Q: What surface does this nanobody cover on its target, a SnoaL-like domain-containing protein from Actinomycetes?

The target sequence is: MTAVSRNLNAAFAAGNAEAAARLFSAGAVFEDLTLRTTIQGRAAIGRYLGRALRELPYGTGASVRHVVGGEQGGGYEWKADGHTVPRGVVALELGKAGEITRLTTTWDGGLMDEGVLSSPAALSFDR

The starting binder is: EVQLVESGGGLVQAGGSLRLSCVASGISSLSAAMAWYRQPPGNERDWVATIVFDYTNYADSVKGRFTVSRDNAKNTLYLQMNSLEPEDTATYYCWDFKRRIWGQGTLVTVSS

Co-folded model of the target and the binder:
């Protein structure tokens, strides 16, 4: 888990879609729960990331923390201080060779403008 | 100042169609990832559709009836709504995932 998490985050932070795609199995699934978007297959994931790493907040300049899991998969958090989207989480399923067979991610934009949101979610954190 | 302005809402009979527009101003291009949400009267805001580049996804309740699209030359996001039902009555909002901004909303009322 630690090596694959660091390699994936380094590729994302560098905007290197080819390096990122090589970590996936041929039939891998990339799912973004924030965007509600699913991409199937390493080739499609590579094309998606080639555009997405420049234009979407997938953790440019990020550091990896809270890595947990083992040979079959796990999760980690990434943190990109000073960005509009400063944090995200990644869950991975790994194949026998350590390749990513499924990536599921969600990312948090951090603070929302107080004047726009009187949301029940804000009340849920009053503890 | 970046703003999203929705338009195209109104009163329509069940079975009818509407096309909503969301125009971005104060920026040179729409974000790669945009969405439509809706808020039925007295309820929470619900996800409707997402577009990321040319990838689209829809809530089950609208799949096959609604189509999200974009025209980057016009900085405009669209929602084509067909076969409208009274349950589609809501204020519709566009959302920019990267900039984390909402539009002001446009009201759609579907009468039976």
């Amino acid at each position: 888990m630690t090596a694959v998490s660091r390699n994936l985050n380094a590729a994302f932070a560098a905007g290197n879609a080819e390096a990122a795609a090589r970590l996936f199995s041929a039939g891998a699934v990339f799912e973004d729960l924030t965007l509600r978007t699913t991409i199937q297959g390493r080739a499609a994931i590579g094309r998606y990331l080639g555009r997405a790493l420049r234009e979407l907040p997938y953790g440019t300049g990020a550091s990896v923390r809270h890595v947990v899991g083992g040979e079959q998969g796990g999760g980690y958090e990434w943190k990109a201080d000073g960005h509009t989207v400063p944090r995200g989480v990644v869950a991975l399923e790994l194949g026998k060779a350590g390749e990513i067979t499924r990536l599921t991610t969600t990312w948090d934009g951090g603070l929302m403008d107080e004047g726009v949101l009187s949301s029940p979610a804000a009340l849920s954190f009053d503890r | 100042e970046v703003q999203l302005v929705e338009s195209g809402g109104g009163l329509v009979q069940a079975g009818g169609s509407l096309r909503l527009s969301c125009v971005a101003s104060g920026i040179s291009s729409l974000s790669a990832a945009m969405a439509w949400y809706r808020q039925p009267p007295g309820n929470e805001r619900d996800w409707v559709a997402t577009i990321v580049f040319d990838y689209t996804n829809y809530a089950d309740s609208v799949k096959g009836r609604f189509t999200v699209s974009r025209d980057n030359a016009k900085n405009t996001l669209y929602l084509q709504m067909n076969s409208l039902e009274p349950e589609d009555t809501a204020t519709y909002y566009c959302w920019d995932f990267k900039r984390r901004i909402w539009g002001q909303g446009t009201l759609v009322t579907v009468s039976s």

A: It covers a strand and its adjoining loop, around target L35 to I39, and a helix bearing Y48, R51 and E55. It also reaches the region around target W107. The patch mixes nonpolar and charged side chains. All structures and binding effects here come from computation rather than measurement. Numbering runs sequentially along each chain, without an antibody scheme.

Q: Each trial builds on the best design so far, the parent sequence. What does A32R/N57Y do to the starting binder?

A: It is predicted to be severely damaging. In the parent sequence, A32 in CDR1 rests against target E55, and N57 in CDR2 hydrogen-bonds to the backbone of target R36. Both replacements are larger and may crowd the interface, but the variant cannot be placed reliably, and neither mutation can be singled out.

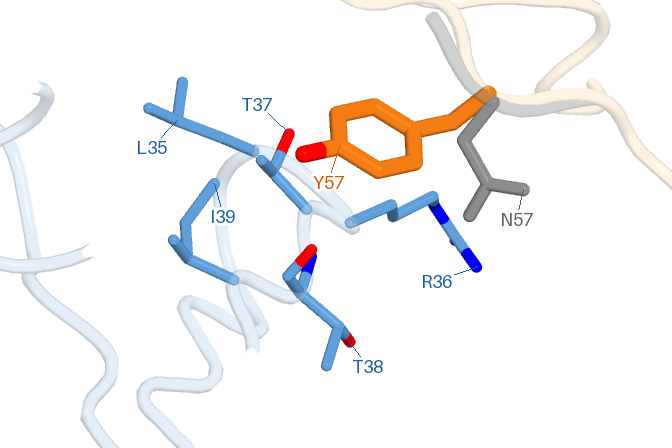
N57Y is overlaid on the earlier pose near target L35 to I39, with the old side chain gray, the new one orange and target residues blue. Throughout, dashed lines are the polar contacts of just the one model drawn; the description keeps to bonds found in a majority of the models.

Q: What about F97Q, in CDR3?

A: It comes out behind in the prediction. Binder F97 lies against target T34, L35 and W107. Where the glutamine would sit is uncertain, but a polar amide is probably a poor substitute for a ring on this largely nonpolar surface.

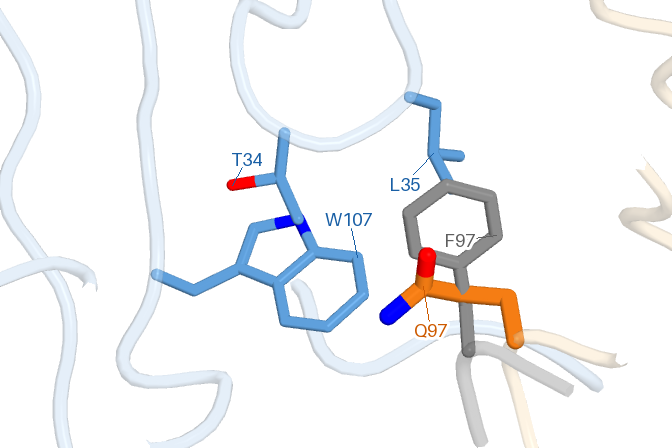
F97Q is shown with target T34, L35 and W107.

Q: How does T50L/N57T fare in CDR2?

A: The variant is predicted to bind more weakly. Binder T50 touches target L35 and hydrogen-bonds to its backbone, while N57 bonds to the backbone of target R36. Leucine has no hydroxyl and threonine has less reach than asparagine, so either bond might suffer, though there is no dependable pose to confirm this.

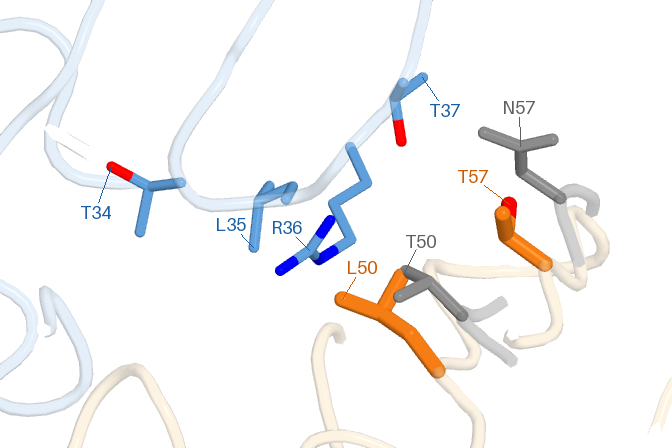
T50L/N57T appears beside target T34, L35, R36 and T37.

Q: And Y55D, in the same loop?

A: That mutation is predicted to be damaging. The ring of binder Y55 covers target I39 and Y48. The new contacts are unresolved, but a short, charged aspartate seems unlikely to cover either residue well.

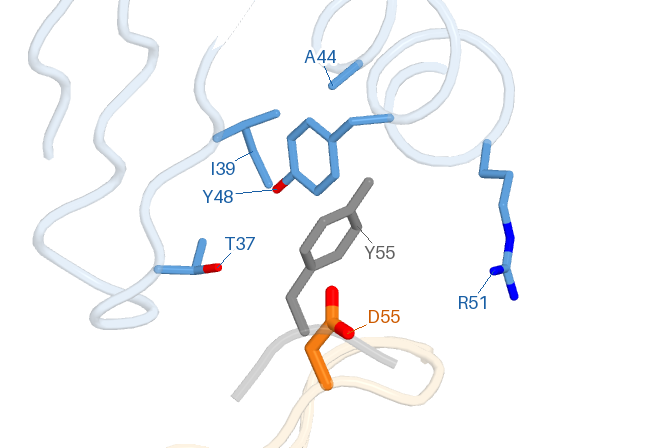
Y55D is drawn with target residues including I39, A44 and Y48.

Q: What happens with K98L, in CDR3?

A: It is predicted to bind more tightly. Binder K98 only grazes target E55 and T84, whereas leucine settles against target L56 and P57. Binder F53 also gains contact with target L56. The likely benefit is that nonpolar surface is buried where the lysine contributed little. K98L joins the parent sequence.

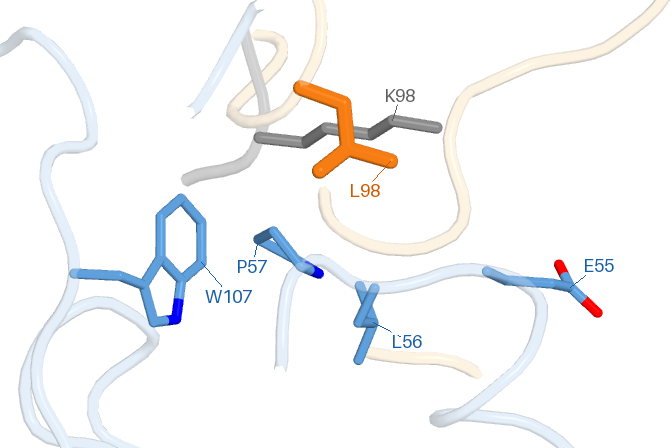
K98L is shown among target E55, L56, P57 and W107.

Q: With leucine in place, what does Y55R/N57E do?

A: It is predicted to be tolerated, with essentially no change. Binder R55 keeps the contacts with target I39 and Y48, presumably through its long carbon chain, and adds hydrogen bonds to target T37 and the T38 backbone. Binder E57 merely brushes target R36, giving up the backbone bond. Gain and loss may cancel, and neither mutation is kept.

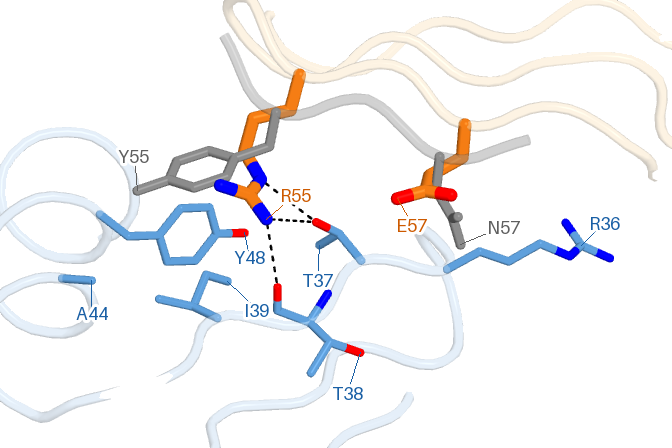
Y55R/N57E appears with target R36 to I39, A44 and Y48.

Q: How about D54Y/N57D?

A: This pair falls far behind in the prediction. Binder D54 forms a salt bridge with target R51, which tyrosine cannot make. Aspartate at binder position 57 lacks the amide that can donate a hydrogen bond to the target R36 backbone. Either loss could matter, as could the added bulk, but the variant's placement is too uncertain to say.

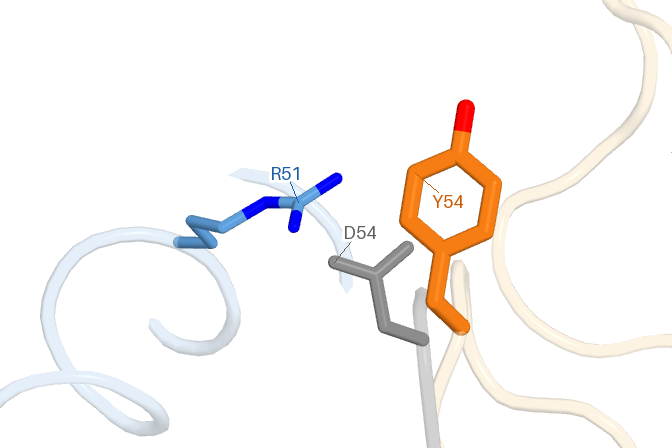
D54Y is laid onto the earlier pose beside target R51.

Q: What is the effect of V52I, in CDR2?

A: The binder is predicted to hold on more weakly. Its V52 touches target L35. Isoleucine keeps that contact and reaches target T37, but binder T50 stops packing against L35. The extra methyl group may nudge its neighbours out of place, so an added contact need not mean a better fit.

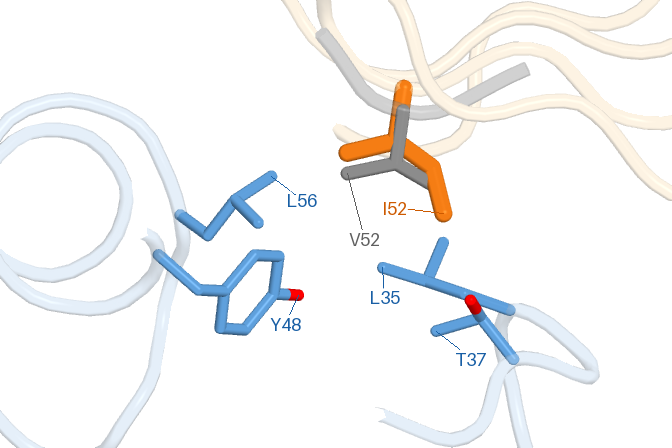
V52I is shown with target L35, T37, Y48 and L56.

Q: Where does F53E/F97Q land?

A: It is predicted to be very damaging. Binder F53 spreads across target Y48, R51, A52, E55 and L56, while F97 meets target T34, L35 and W107. No reliable complex emerges once both rings become polar side chains, plausibly because two nonpolar patches lose their cover together.

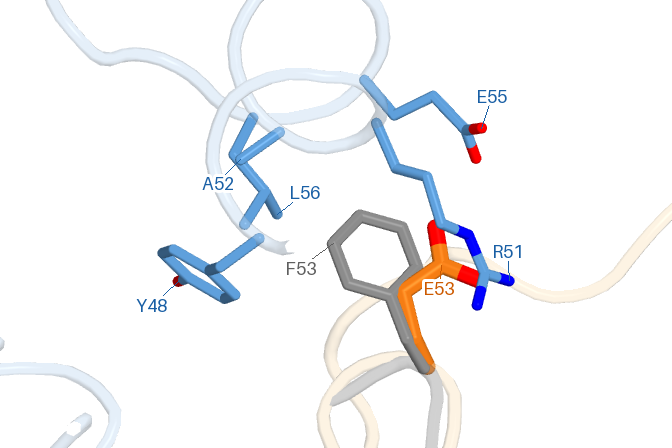
F53E is overlaid on the earlier pose with target Y48, R51, A52, E55 and L56.

Q: What does the trial of N57F/R100Q show?

A: It comes out behind in the prediction. Binder F57 leans on target T37 and T38 in place of the R36 backbone bond. In CDR3, R100 makes a salt bridge with target D108, bonds to the T84 backbone and lies against T84, G109 and G110, whereas glutamine only skims that region. Binder W95 and W102 also lose target L111. Together, these losses appear to outweigh the new packing.

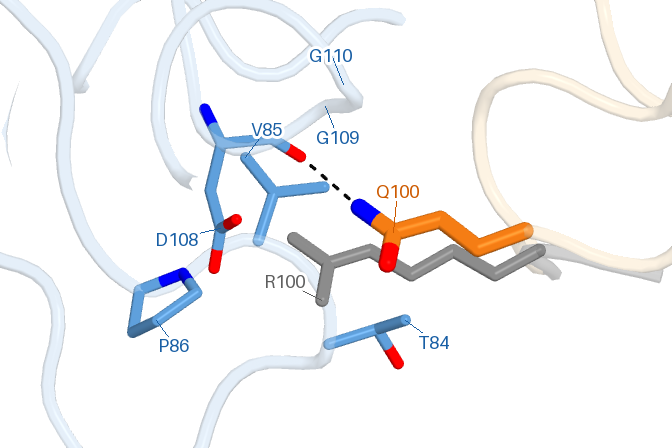
R100Q is drawn near target T84 to P86 and D108 to G110.

Q: And L98Y?

A: Tyrosine there is predicted to be highly damaging. Binder L98 fits against target L56 and P57, but the variant has no trustworthy pose. Since leucine also does better than lysine, this spot seems to suit a compact nonpolar side chain.

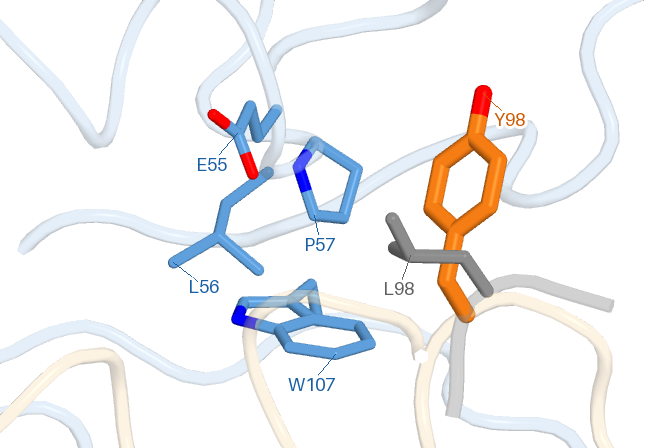
L98Y appears beside target E55, L56, P57 and W107.

Q: What comes of S31G/Y55F?

A: The pair is predicted to be advantageous. Binder position 31, in CDR1, has no lasting target contact before or after, and F55 covers target I39 and Y48 as tyrosine does. Binder N57 trades its bond to the target R36 backbone for contact with T37, while binder T50 and W95 stop packing against target L35 and L111, respectively. These contacts do not explain the gain. Both mutations enter the parent sequence, and neither can take sole credit.

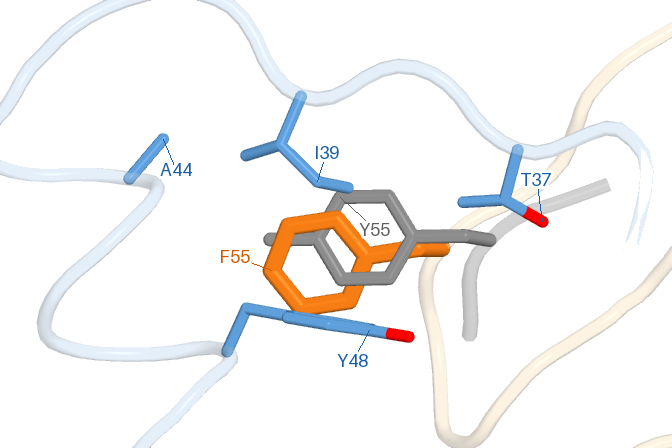
Y55F is shown with target T37, I39, A44 and Y48.

Q: How does V52S/R100S compare with that parent sequence?

A: It is predicted to bind much more weakly. Binder V52 now sits against target L35 and Y48, and R100 pairs with target D108. The variant's arrangement is unclear, but two small polar serines would probably give up both the nonpolar packing and the salt bridge.

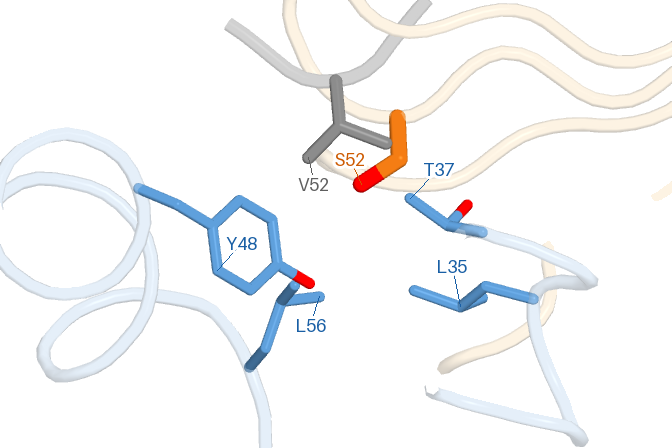
V52S is drawn among target L35, T37, Y48 and L56.

Q: What about V52A/F53Q?

A: The prediction puts it far behind. Together, binder V52 and F53 span target L35, the helix face from Y48 to E55, and L56. Shrinking one and making the other polar may hollow out this part of the interface, although no firm pose shows it.

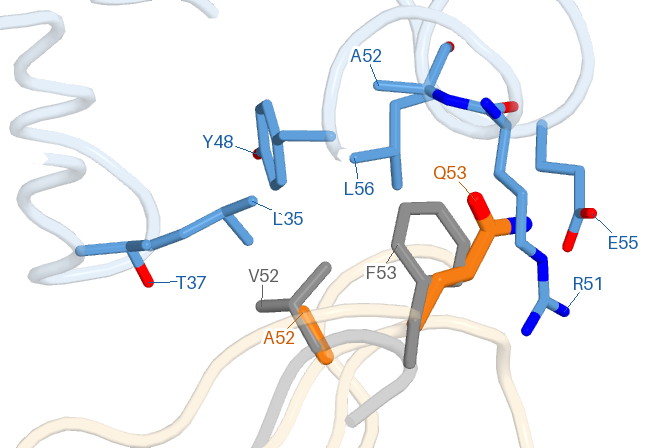
V52A/F53Q is laid onto the earlier pose near target residues including L35, Y48, R51 and L56.

Q: What does F53E do on its own?

A: It is predicted to be strongly damaging. Of the ring's contacts with target Y48, R51, A52, E55 and L56, glutamate keeps only R51. The binder shifts, bringing its A32 onto target E55, its T50 onto target L35 and its D54 into a salt bridge with target R51. These apparently cannot replace broad aromatic packing on the helix.

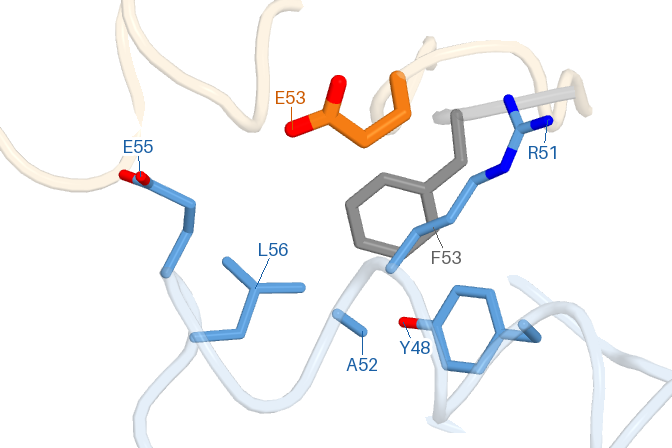
F53E is shown with target Y48, R51, A52, E55 and L56.

Q: How does T50E/F97V turn out?

A: This variant is predicted to bind far more weakly. Both original residues engage target L35, with T50 bonding to its backbone and F97 pressing against it. The new geometry is uncertain, but glutamate may bring a charge into a sheltered spot, and valine may be too short to stand in for the ring.

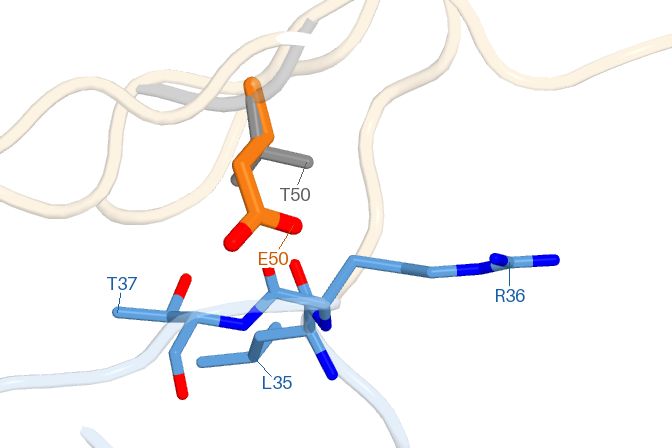
T50E is overlaid on the earlier pose beside target L35, R36 and T37.

Q: And A33M/R100E?

A: It comes out a long way behind in the prediction. Binder A33, in CDR1, sits against target L35, where methionine may not fit. Glutamate at binder position 100 could repel target D108, the arginine's salt-bridge partner. Without a credible pose, both explanations remain tentative.

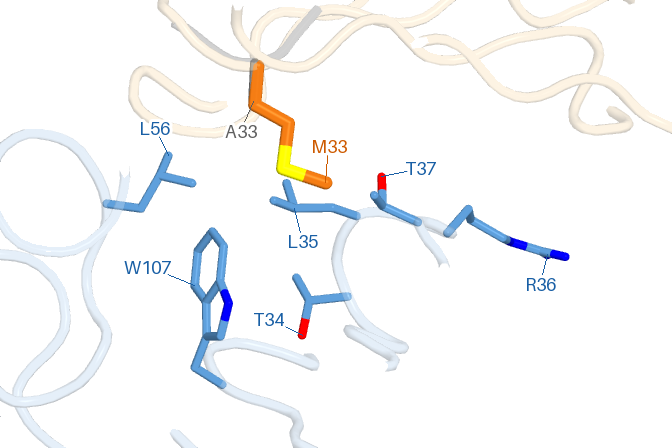
A33M is laid onto the earlier pose near target T34 to T37, L56 and W107.

Q: What does A32P/D54E do?

A: It comes out ahead in the prediction. Binder A32 only brushes target E55 and L56, while proline rests against L56. Binder D54 has no stable target contact in this parent sequence, and E54 just grazes target R47. Proline may improve packing and stiffen CDR1, but the trial does not separate the mutations. Both are carried forward.

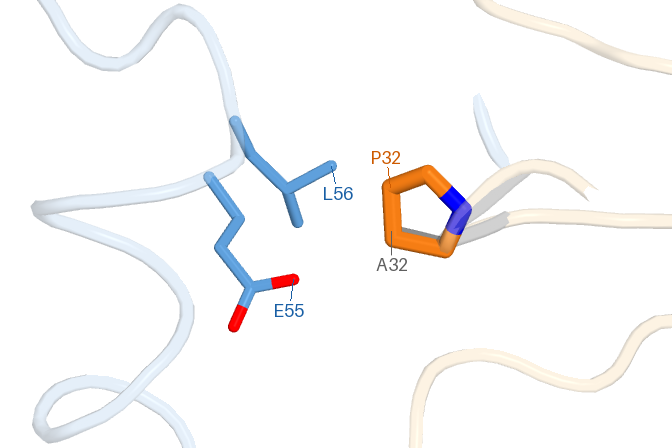
A32P is shown by target E55 and L56, with the earlier binder laid onto the variant's pose.

Q: Which design is best overall?

A: The one carrying S31G/A32P/D54E/Y55F/K98L. It comes out far ahead of the starting binder in the prediction, and its interface is modelled with confidence.

Its sequence is: EVQLVESGGGLVQAGGSLRLSCVASGISSLGPAMAWYRQPPGNERDWVATIVFEFTNYADSVKGRFTVSRDNAKNTLYLQMNSLEPEDTATYYCWDFLRRIWGQGTLVTVSS

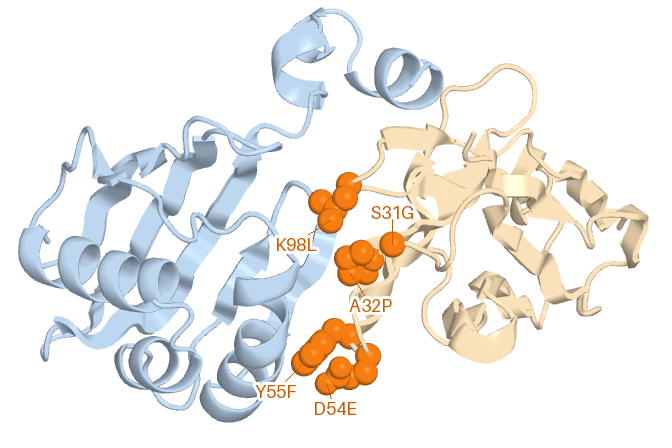
The whole complex shows the target in pale blue and the binder in pale orange, with side chains that differ from the start as orange spheres.

Q: What does this target want from a binder?

A: The predictions favor closely fitted nonpolar cover over target L35, Y48, L56 and P57. Single mutations support aromatic binder F53 on the helix, aromatic F97 and compact V52 against target L35, and aliphatic L98, which in this design meets target P57 and W107. Binder position 55 appears to need enough reach to cover target I39 and Y48, as phenylalanine, tyrosine and arginine all do.

Evidence for the surrounding positions is less direct because their mutations come in pairs. The favored binder has P32 on target L56 and a small A33 on target L35. Its T50 and N57 hydrogen-bond to the target backbone at L35 and T38, and its long, positive R100 lies on target G109 and G110, next to D108. Framework W47 touches target R36, but no trial tests it.

The predictions argue against swapping the binder's interface rings for acidic or amide side chains, and against extra bulk at its positions 52 and 98. More tentatively, they discourage enlarging binder A33 or T50, or giving up the arginine at position 100.